# Fitting a minibinder to a Thalassobacter invasion protein

How does a small helical protein cover a sheet where oily side chains lie beside charged ones? It has to shield the nonpolar surface from water without leaving polar groups buried and unpaired. That is the problem this site on an invasion protein from Thalassobacter poses for an 82-residue minibinder.

Target sequence: MKNHLKTAFAAIAMTVVSIAGASAQDVANNTPFGDWRVSCDAVSVSQTFCQLVQQQTVLDTNELAGRFAAFPAQNGGAILLAQVPIGVYLPGGAVFRLDDKDATPQQEMVWQRCLGPICEAAILLDEATVSQMSSSGAMLFGYRMDSDAEPIVLRVNLNRFGEGIEALRGAQ

Starting binder: MKMTKKELREELKKHGFDLMGINQVVELLAKRTGNNPEAASRLALAEIFELAEKIKDMDEDERVEAIAEFLKEFFGDDVEID

The two are predicted to dock like this:
Amino acid sequence: MKNHLKTAFAAIAMTVVSIAGASAQDVANNTPFGDWRVSCDAVSVSQTFCQLVQQQTVLDTNELAGRFAAFPAQNGGAILLAQVPIGVYLPGGAVFRLDDKDATPQQEMVWQRCLGPICEAAILLDEATVSQMSSSGAMLFGYRMDSDAEPIVLRVNLNRFGEGIEALRGAQ
Amino acid sequence: MKMTKKELREELKKHGFDLMGINQVVELLAKRTGNNPEAASRLALAEIFELAEKIKDMDEDERVEAIAEFLKEFFGDDVEID
């Protein structure tokens, strides 16, 4: 794991072969990019994994409404993750669209797992989509808690999202 | 650590020969090699998405071969498959 996983970590931020030591500066834990914040965790004694995180809670109860994470992918884009409360109506999907006037098409994320109080969905975004997300400044993310319930829609701020992804890509 | 392709096939049968099953095997192998399984899964996830798309029209034997190649590449010397 050491040599290849370290290379694979670089590939998440840069590319597996390049090693290479790309130029970018380290990005500290808790560094903000708009409403996103860098969160770093140890993978092993010698490896750290960092991602952008944003969380929204219900105002009066402080219960989770949605937690989002994103990190660079080797395709030049990013992985986006969304966590929603357990009990979500899985066939209704976890979906988002950009909050823009051109009615950008809705995209559906792929459910990964439900564990404890949450279910998680993921999607691989290409470079163009990450750029569009950052320039739009927000997305509307939706899920349902029952087949006939009104959708829960969260406006997720994307200001500086692309800058954060590129900072993480360069740091690895 | 070592895993045979027969063992890999049996693990994939539990969870699918697709995105979900590949992810489960990555978590399993990360755990067996002393790495954080959730972090390893996230690090592999972009490649897992691409692999799942690449193999969707392959038969089971072809999928096992492609997945084994990915796992050997991702884990390097920590994992031997065959």
């Amino acid at each position: 794991m050491k040599n290849h996983l370290k290379t694979a970590f670089a590939a998440i931020a840069m590319t597996v072969v390049s090693i290479a030591g790309a130029s970018a500066q380290d990005v500290a834990n808790n560094t903000p990019f708009g409403d996103w914040r860098v969160s770093c965790d140890a993978v092993s004694v010698s490896q750290t994994f960092c991602q952008l995180v944003q969380q929204q809670t219900v105002l009066d109860t402080n219960e989770l409404a949605g937690r989002f994470a994103a990190f660079p992918a080797q395709n030049g884009g990013a992985i986006l993750l969304a966590q929603v409360p357990i009990g979500v109506y899985l066939p209704g999907g976890a979906v988002f669209r950009l909050d823009d006037k051109d009615a950008t098409p809705q995209q559906e994320m792929v459910w990964q797992r439900c564990l404890g109080p949450i279910c998680e969905a993921a999607i691989l975004l290409d470079e163009a989509t990450v750029s569009q997300m950052s320039s739009s400044g927000a997305m509307l993310f939706g899920y349902r808690m029952d087949s006939d319930a009104e959708p829960i829609v969260l406006r997720v701020n994307l200001n500086r999202f692309g800058e954060g992804i590129e900072a993480l890509r360069g740091a690895q | 650590m070592k895993m045979t392709k027969k063992e890999l096939r049996e693990e994939l049968k539990k969870h699918g020969f697709d995105l979900m099953g590949i992810n489960q095997v990555v978590e399993l192998l990360a755990k067996r090699t002393g790495n954080n399984p959730e972090a390893a899964s996230r690090l592999a996830l972009a490649e897992i998405f691409e692999l799942a798309e690449k193999i969707k029209d392959m038969d089971e034997d072809e999928r096992v071969e492609a997945i084994a190649e990915f796992l050997k590449e991702f884990f390097g010397d920590d994992v031997e498959i065959d």

Every structure and binding effect described here is computed, not measured. Each variant is built on and compared with the template, the best design so far, and all mutations are in the binder.

## N35->L

Loop residue N35 only grazes target L5, V43 and S44. Is N35->L likely to harm binding?

No, it is predicted to help, and it joins the template. Leucine settles against target V43, probably covering that nonpolar side chain better than an amide can.

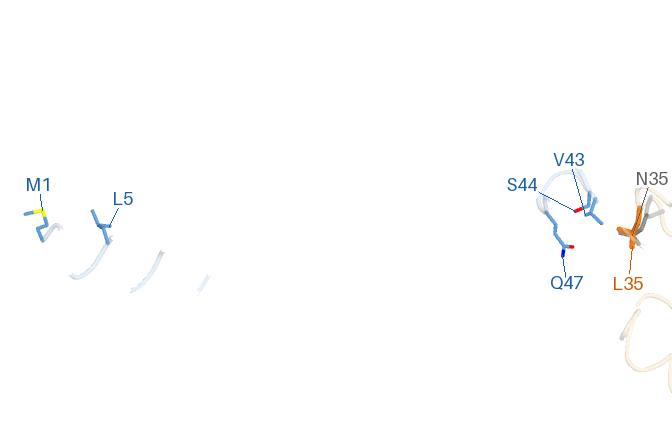
N35->L near target L5, V43 and S44, with the old side chain gray, the new one orange and target residues blue. In every panel, a dashed line is a polar contact in that particular model; the text counts only contacts that most of the models share.

## E27->W/A40->P

In helix 2, E27 forms a salt bridge with target R113, while A40 in helix 3 brushes target V43. Does E27->W/A40->P improve binding, or is it a liability?

Neither; it is predicted to be about neutral, and the template stays. W27 rests on target R113, and P40 makes no lasting contact. Binder N23 and Q24 gain hydrogen bonds while N36 and R42 lose others, so the changes may cancel.

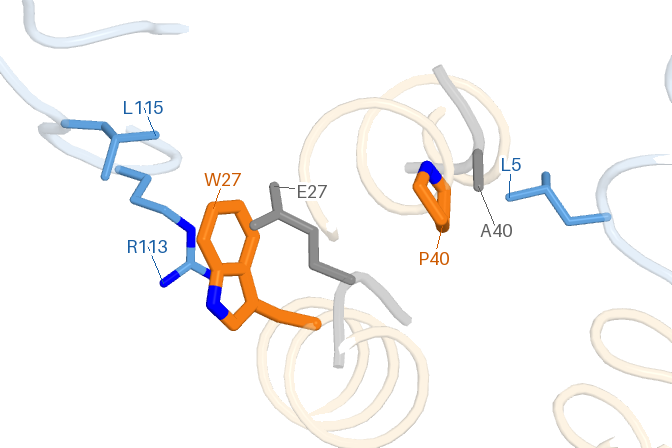
E27->W/A40->P with target L5, R113 and L115.

## E27->K/N36->W

E27 pairs with target R113, and loop residue N36 hydrogen-bonds to the backbone of target A42 and V43. With E27->K/N36->W, is binding tightened or loosened?

Greatly loosened, by the look of the model. K27 puts positive charge beside target R113, and W36 lies against target A42, V43 and S44 without the hydrogen bonds. Either could outweigh a new salt bridge from binder E38 to target R113.

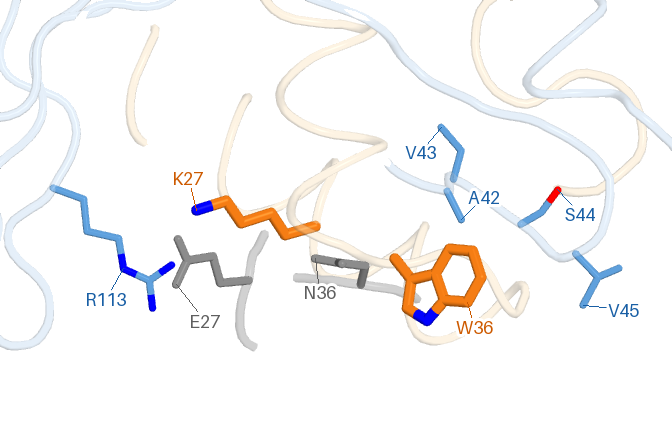
E27->K/N36->W with target A42, V43, S44 and R113.

## F49->K

Binder F49, in helix 3, nestles among target I79, V110, A122, I123 and L124. If we introduce F49->K, should we expect the binder to improve?

No, expect a steep decline. The variant cannot be placed reliably on the target, plausibly because this hydrophobic patch offers nothing to repay burying a charge.

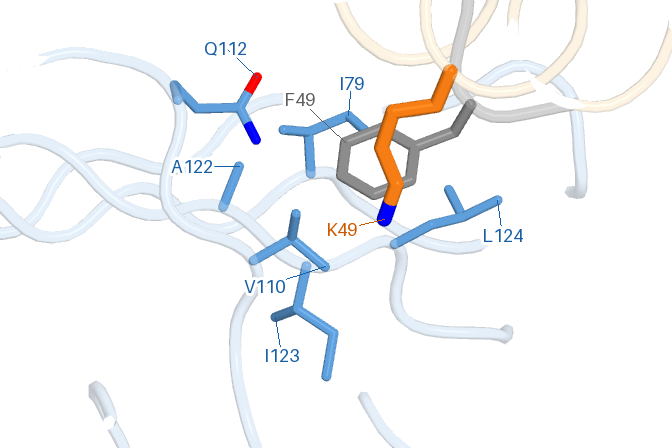
F49->K with target I79, V110, A122, I123 and L124.

## L35->Y/R42->T

L35 touches target V43. R42, in helix 3, lies along target F49, F71 and L81, hydrogen-bonding to target Q51 and pairing with target E120. Is L35->Y/R42->T likely to be harmful?

Yes, weaker binding is predicted. Y35 turns to target L5, T42 keeps only target F71, and binder N36 lets go of target V43. Losing arginine's network is a likely cause, though tyrosine may share the blame.

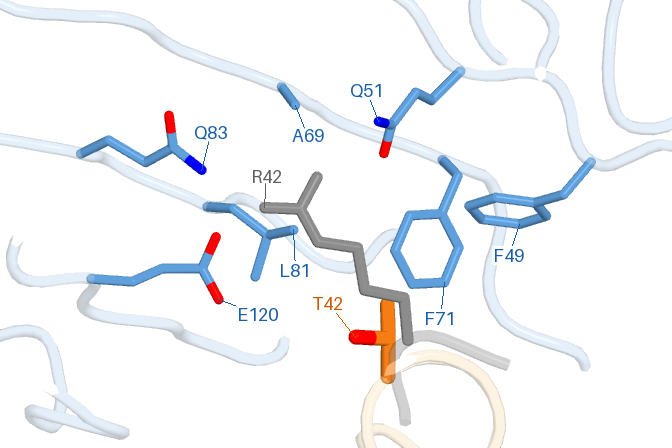
R42->T with target F49, Q51, F71, L81 and E120.

## M20->P

M20, in helix 2, makes only glancing contact with target W111 and Q112. Does M20->P improve binding, or is it a liability?

It improves predicted binding and is carried forward. P20 sits against target Q112, binder Q24 hydrogen-bonds to target R113, and binder A39 reaches target F49, although binder R42 now lies near the like charge of target R67. Proline's rigid ring may help position this end of the helix.

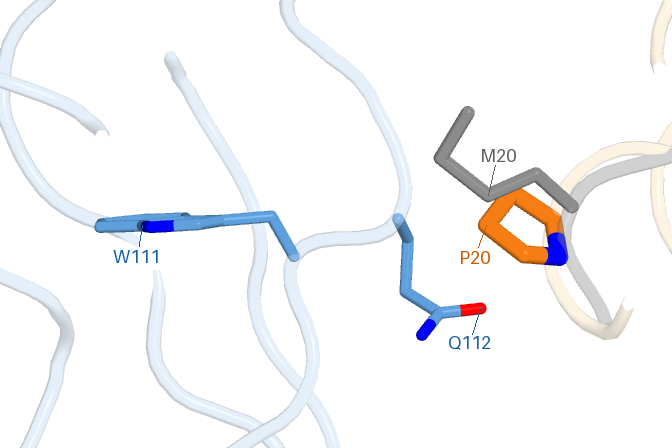
M20->P beside target W111 and Q112, with the old binder laid onto the new pose.

## L19->H/R42->S

L19 in helix 2 skims target Q112, while R42 links target Q51 and E120 across nonpolar neighbors. With L19->H/R42->S, is binding tightened or loosened?

Much loosened, the prediction suggests. H19 meets target V110, and S42 still touches target F49 and F71, but the links to target Q51, L81 and E120 are gone. Serine is probably too short, though its effect is not isolated here.

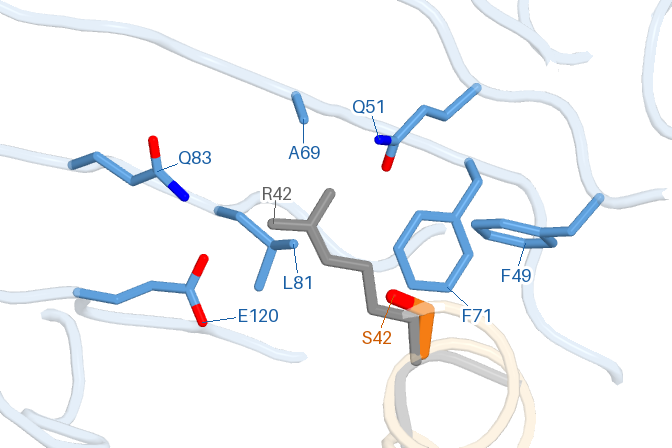
R42->S with target F49, Q51, F71, L81 and E120.

## N36->D

N36 ties the binder's loop to the backbone of target A42 and V43. Should we expect N36->D to improve the binder?

No, expect a large decline, with no dependable model of the complex. Aspartate has nearly the same shape, but its charged side chain cannot donate a hydrogen bond, which suggests that the amide matters.

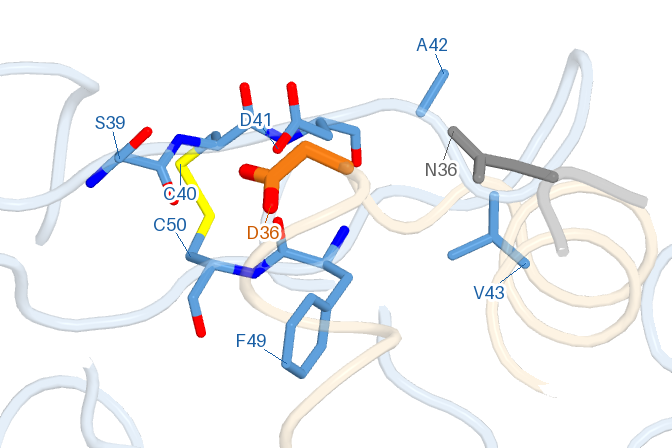
N36->D near target D41, A42 and V43, with the variant laid onto the earlier design's pose.

## L43->Q

Binder L43, in helix 3, leans on target V43 and F49. Is L43->Q likely to hurt binding?

Yes, it is predicted to hurt. Q43 keeps target F49 but loses target V43, and binder Q24 and A39 each lose a contact. A polar amide seems a poorer match for these oily neighbors.

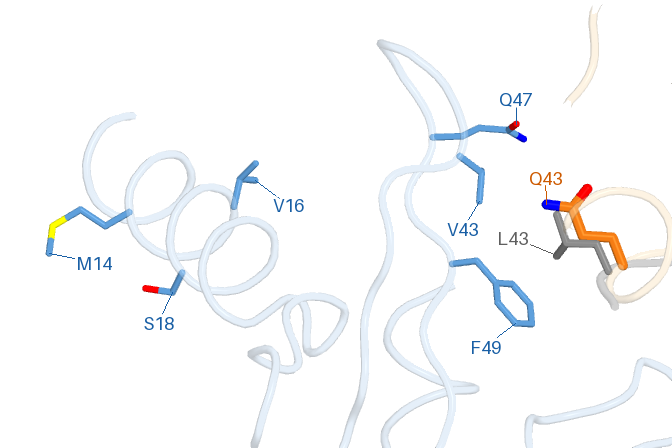
L43->Q with target V43, Q47 and F49.

## D82->N

D82, the binder's last residue, has no stable contact with the target. Does D82->N improve binding, or is it a liability?

It is a serious liability in the prediction. N82 makes no lasting contact either, yet the binder shifts, and its Q24, A39 and F49 each lose one. Local contacts do not explain why.

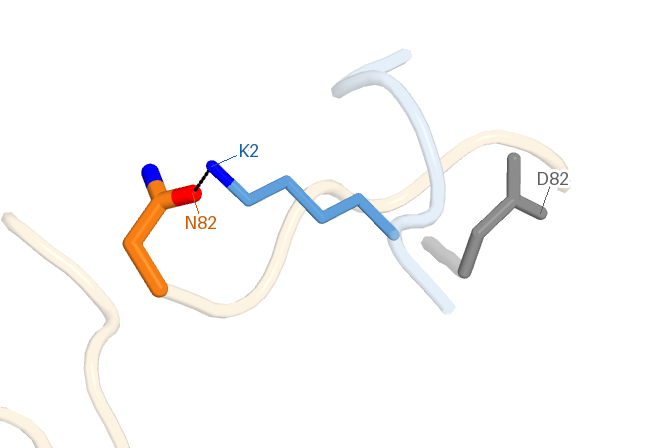
D82->N with target K2, the old binder laid onto the new pose.

## L43->E

The template's L43 covers target V43 and F49. With L43->E, is binding tightened or loosened?

Loosened, going by the model. E43 hardly reaches target F49, and binder A39 loses that ring. As with glutamine, a polar tip appears unable to replace leucine's hydrophobic contact.

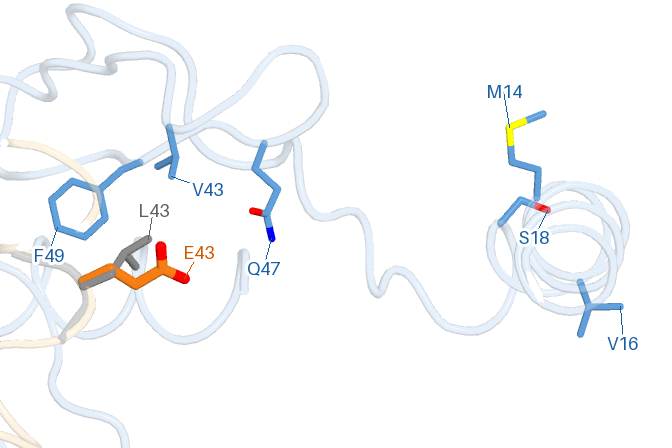
L43->E with target V43, Q47 and F49.

## A46->I/G76->I

A46 in helix 3 fits against target A73 and I79, while loop residue G76 has no regular target partner. If we introduce A46->I/G76->I, should we expect improvement?

No, expect a marked decline. I46 contacts target F71 and I79, the binder moves, and its F49 loses target V110. Extra bulk at position 46 may displace the helix, but replacing the glycine could also matter.

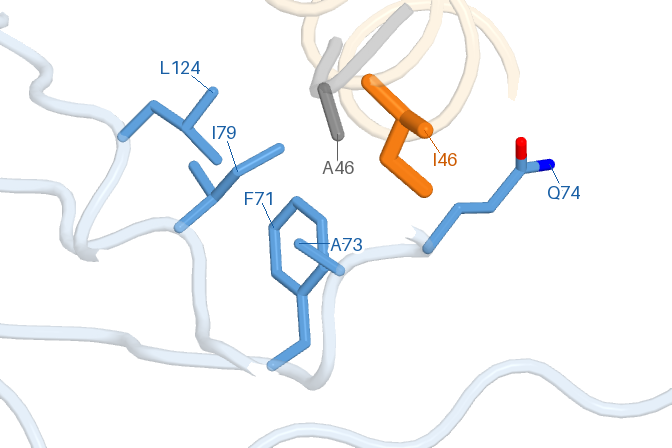
A46->I with target F71, A73 and I79.

## R42->F/E47->R

R42 bonds with target Q51 and E120, and E47, further along helix 3, lightly touches target Q74. Is R42->F/E47->R likely to be harmful?

Yes, it is predicted to be very harmful, and no trustworthy pose emerges. Phenylalanine offers bulk without arginine's polar bonds, a plausible cause, though the charge reversal at position 47 may contribute.

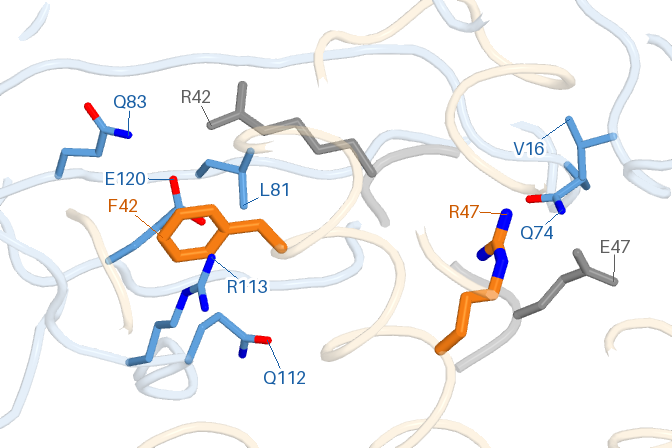
R42->F/E47->R near target Q74, L81 and E120, with the variant laid onto the earlier design's pose.

## L43->F

L43 lays its branched side chain on target V43 and F49. Does L43->F improve binding, or is it a liability?

It is a major liability, as computed. F43 finds no steady partner, and binder A39 loses target F49. Since glutamine and glutamate also fall short, the position seems to need leucine's shape as well as its hydrophobicity.

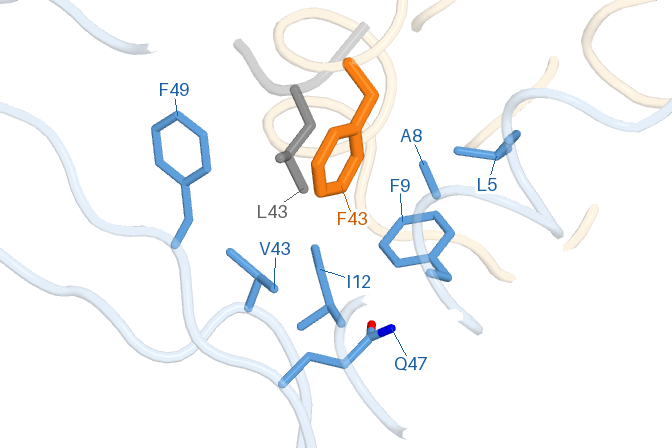
L43->F with target L5, V43 and F49.

## N36->S/A39->E

N36 holds the backbone of target A42 and V43, and A39 in helix 3 touches target V43 and F49. With N36->S/A39->E, is binding tightened or loosened?

Sharply loosened, according to the model, and the pose shifts. S36 keeps the backbone bond to target V43 but not the bond to target A42, while E39 approaches the negative charge of target D41. Either change could be responsible.

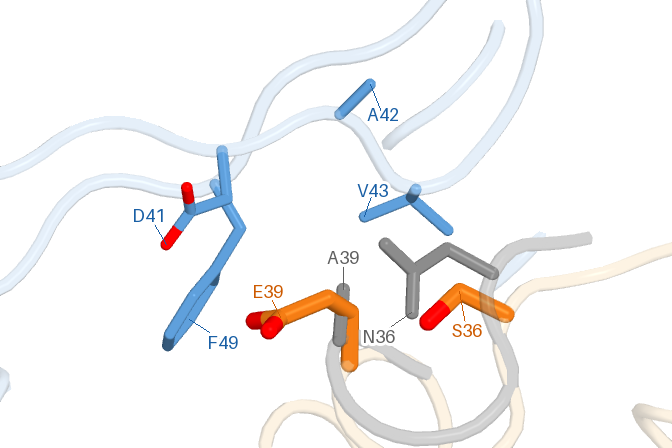
N36->S/A39->E with target D41, A42, V43 and F49.

## A46->M

A46 presents just a methyl group to target A73 and I79. Should we expect A46->M to improve the binder?

No, expect much weaker binding. M46 meets target F71 and Q74 instead, and the displaced binder loses contacts with target F49 and V110. Together with the isoleucine variant, this suggests there is little spare room here.

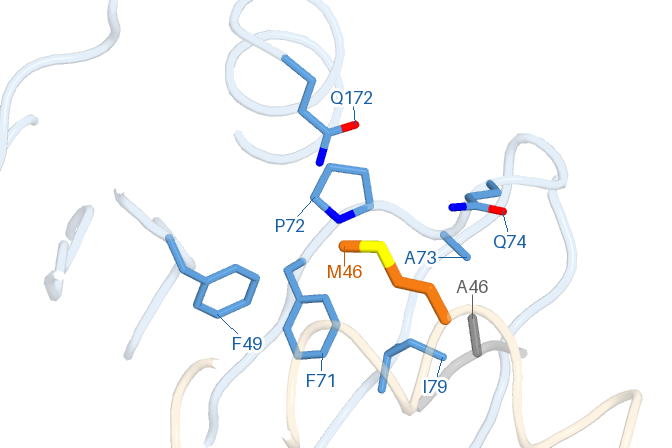
A46->M with target F71, A73, Q74 and I79.

## G76->Y

G76 sits in a binder loop, without lasting target contact. Is G76->Y likely to harm binding?

Yes, severe harm is predicted. Y76 gains no partner, and binder A39 loses target F49, which hardly explains so large an effect. The loop may need glycine's backbone freedom, an idea that also fits the variant carrying G76->I.

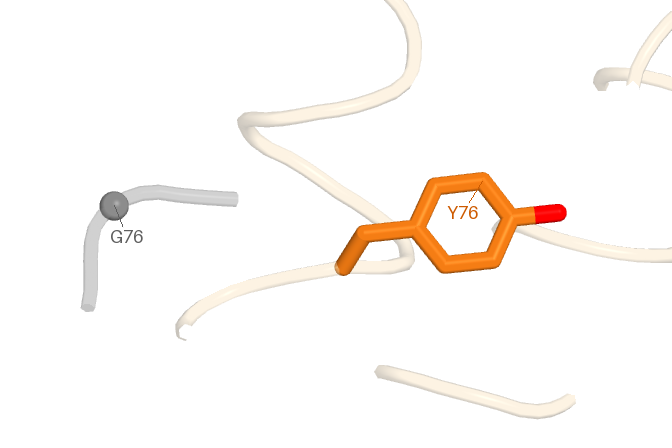
G76->Y, with the old binder laid onto the new pose and no target residue close enough to draw.

## E27->Q/F74->W

E27 forms its salt bridge with target R113, and F74 in helix 4 has no steady target contact in the template. Does E27->Q/F74->W improve binding, or is it a liability?

It improves computed binding, and both mutations are kept. Q27 hydrogen-bonds to target R113, W74 rests on target L5, and binder N23 bonds to target Q112, though binder A39 loses target F49. The larger ring may add nonpolar contact while glutamine preserves a polar link, but neither can be credited alone.

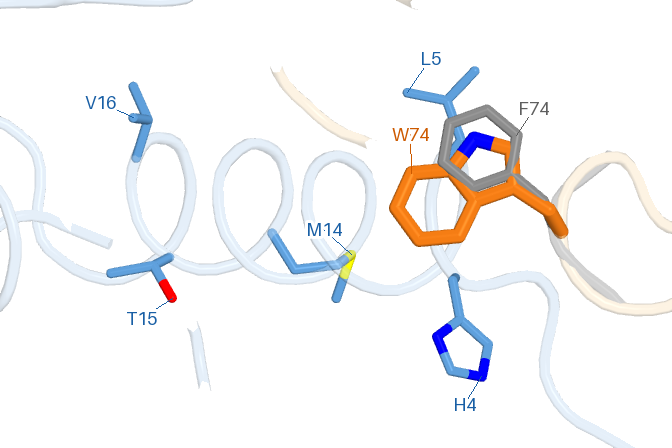
F74->W with target H4 and L5.

## What does this target want from a binder?

The best design carries M20->P/E27->Q/N35->L/F74->W. Its interface is modelled with confidence, and it is predicted to bind far better than the starting design.

Final binder: MKMTKKELREELKKHGFDLPGINQVVQLLAKRTGLNPEAASRLALAEIFELAEKIKDMDEDERVEAIAEFLKEWFGDDVEID

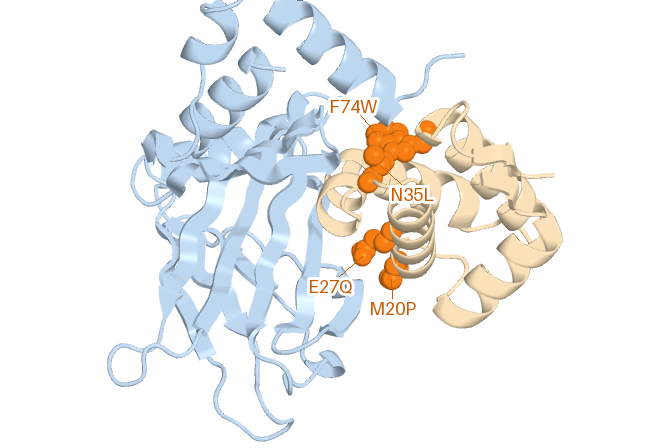
The whole final complex, with the target pale blue, the binder pale orange and side chains that differ from the start as orange spheres.

The predictions favor an interface centered on binder helix 3. There, F49 supplies a hydrophobic ring for the patch around target I79, V110 and L124, and R42 combines a long stem with a charged tip that reaches target Q51 and E120. Leucine suits binder position 43, and a small alanine suits position 46. In the preceding loop, they favor leucine at 35 against target V43 and asparagine at 36 for bonding to the target's backbone.

At the edges, the models favor proline at binder position 20 and, as a pair, glutamine at 27 and tryptophan at 74. The salt bridge to target R113 appears dispensable.

The predictions argue against polar side chains on the hydrophobic patches, extra bulk at binder positions 43 and 46, and, less certainly, added like charges beside target R113 or D41. They also favor keeping binder G76 and D82, although neither makes steady contact with the target.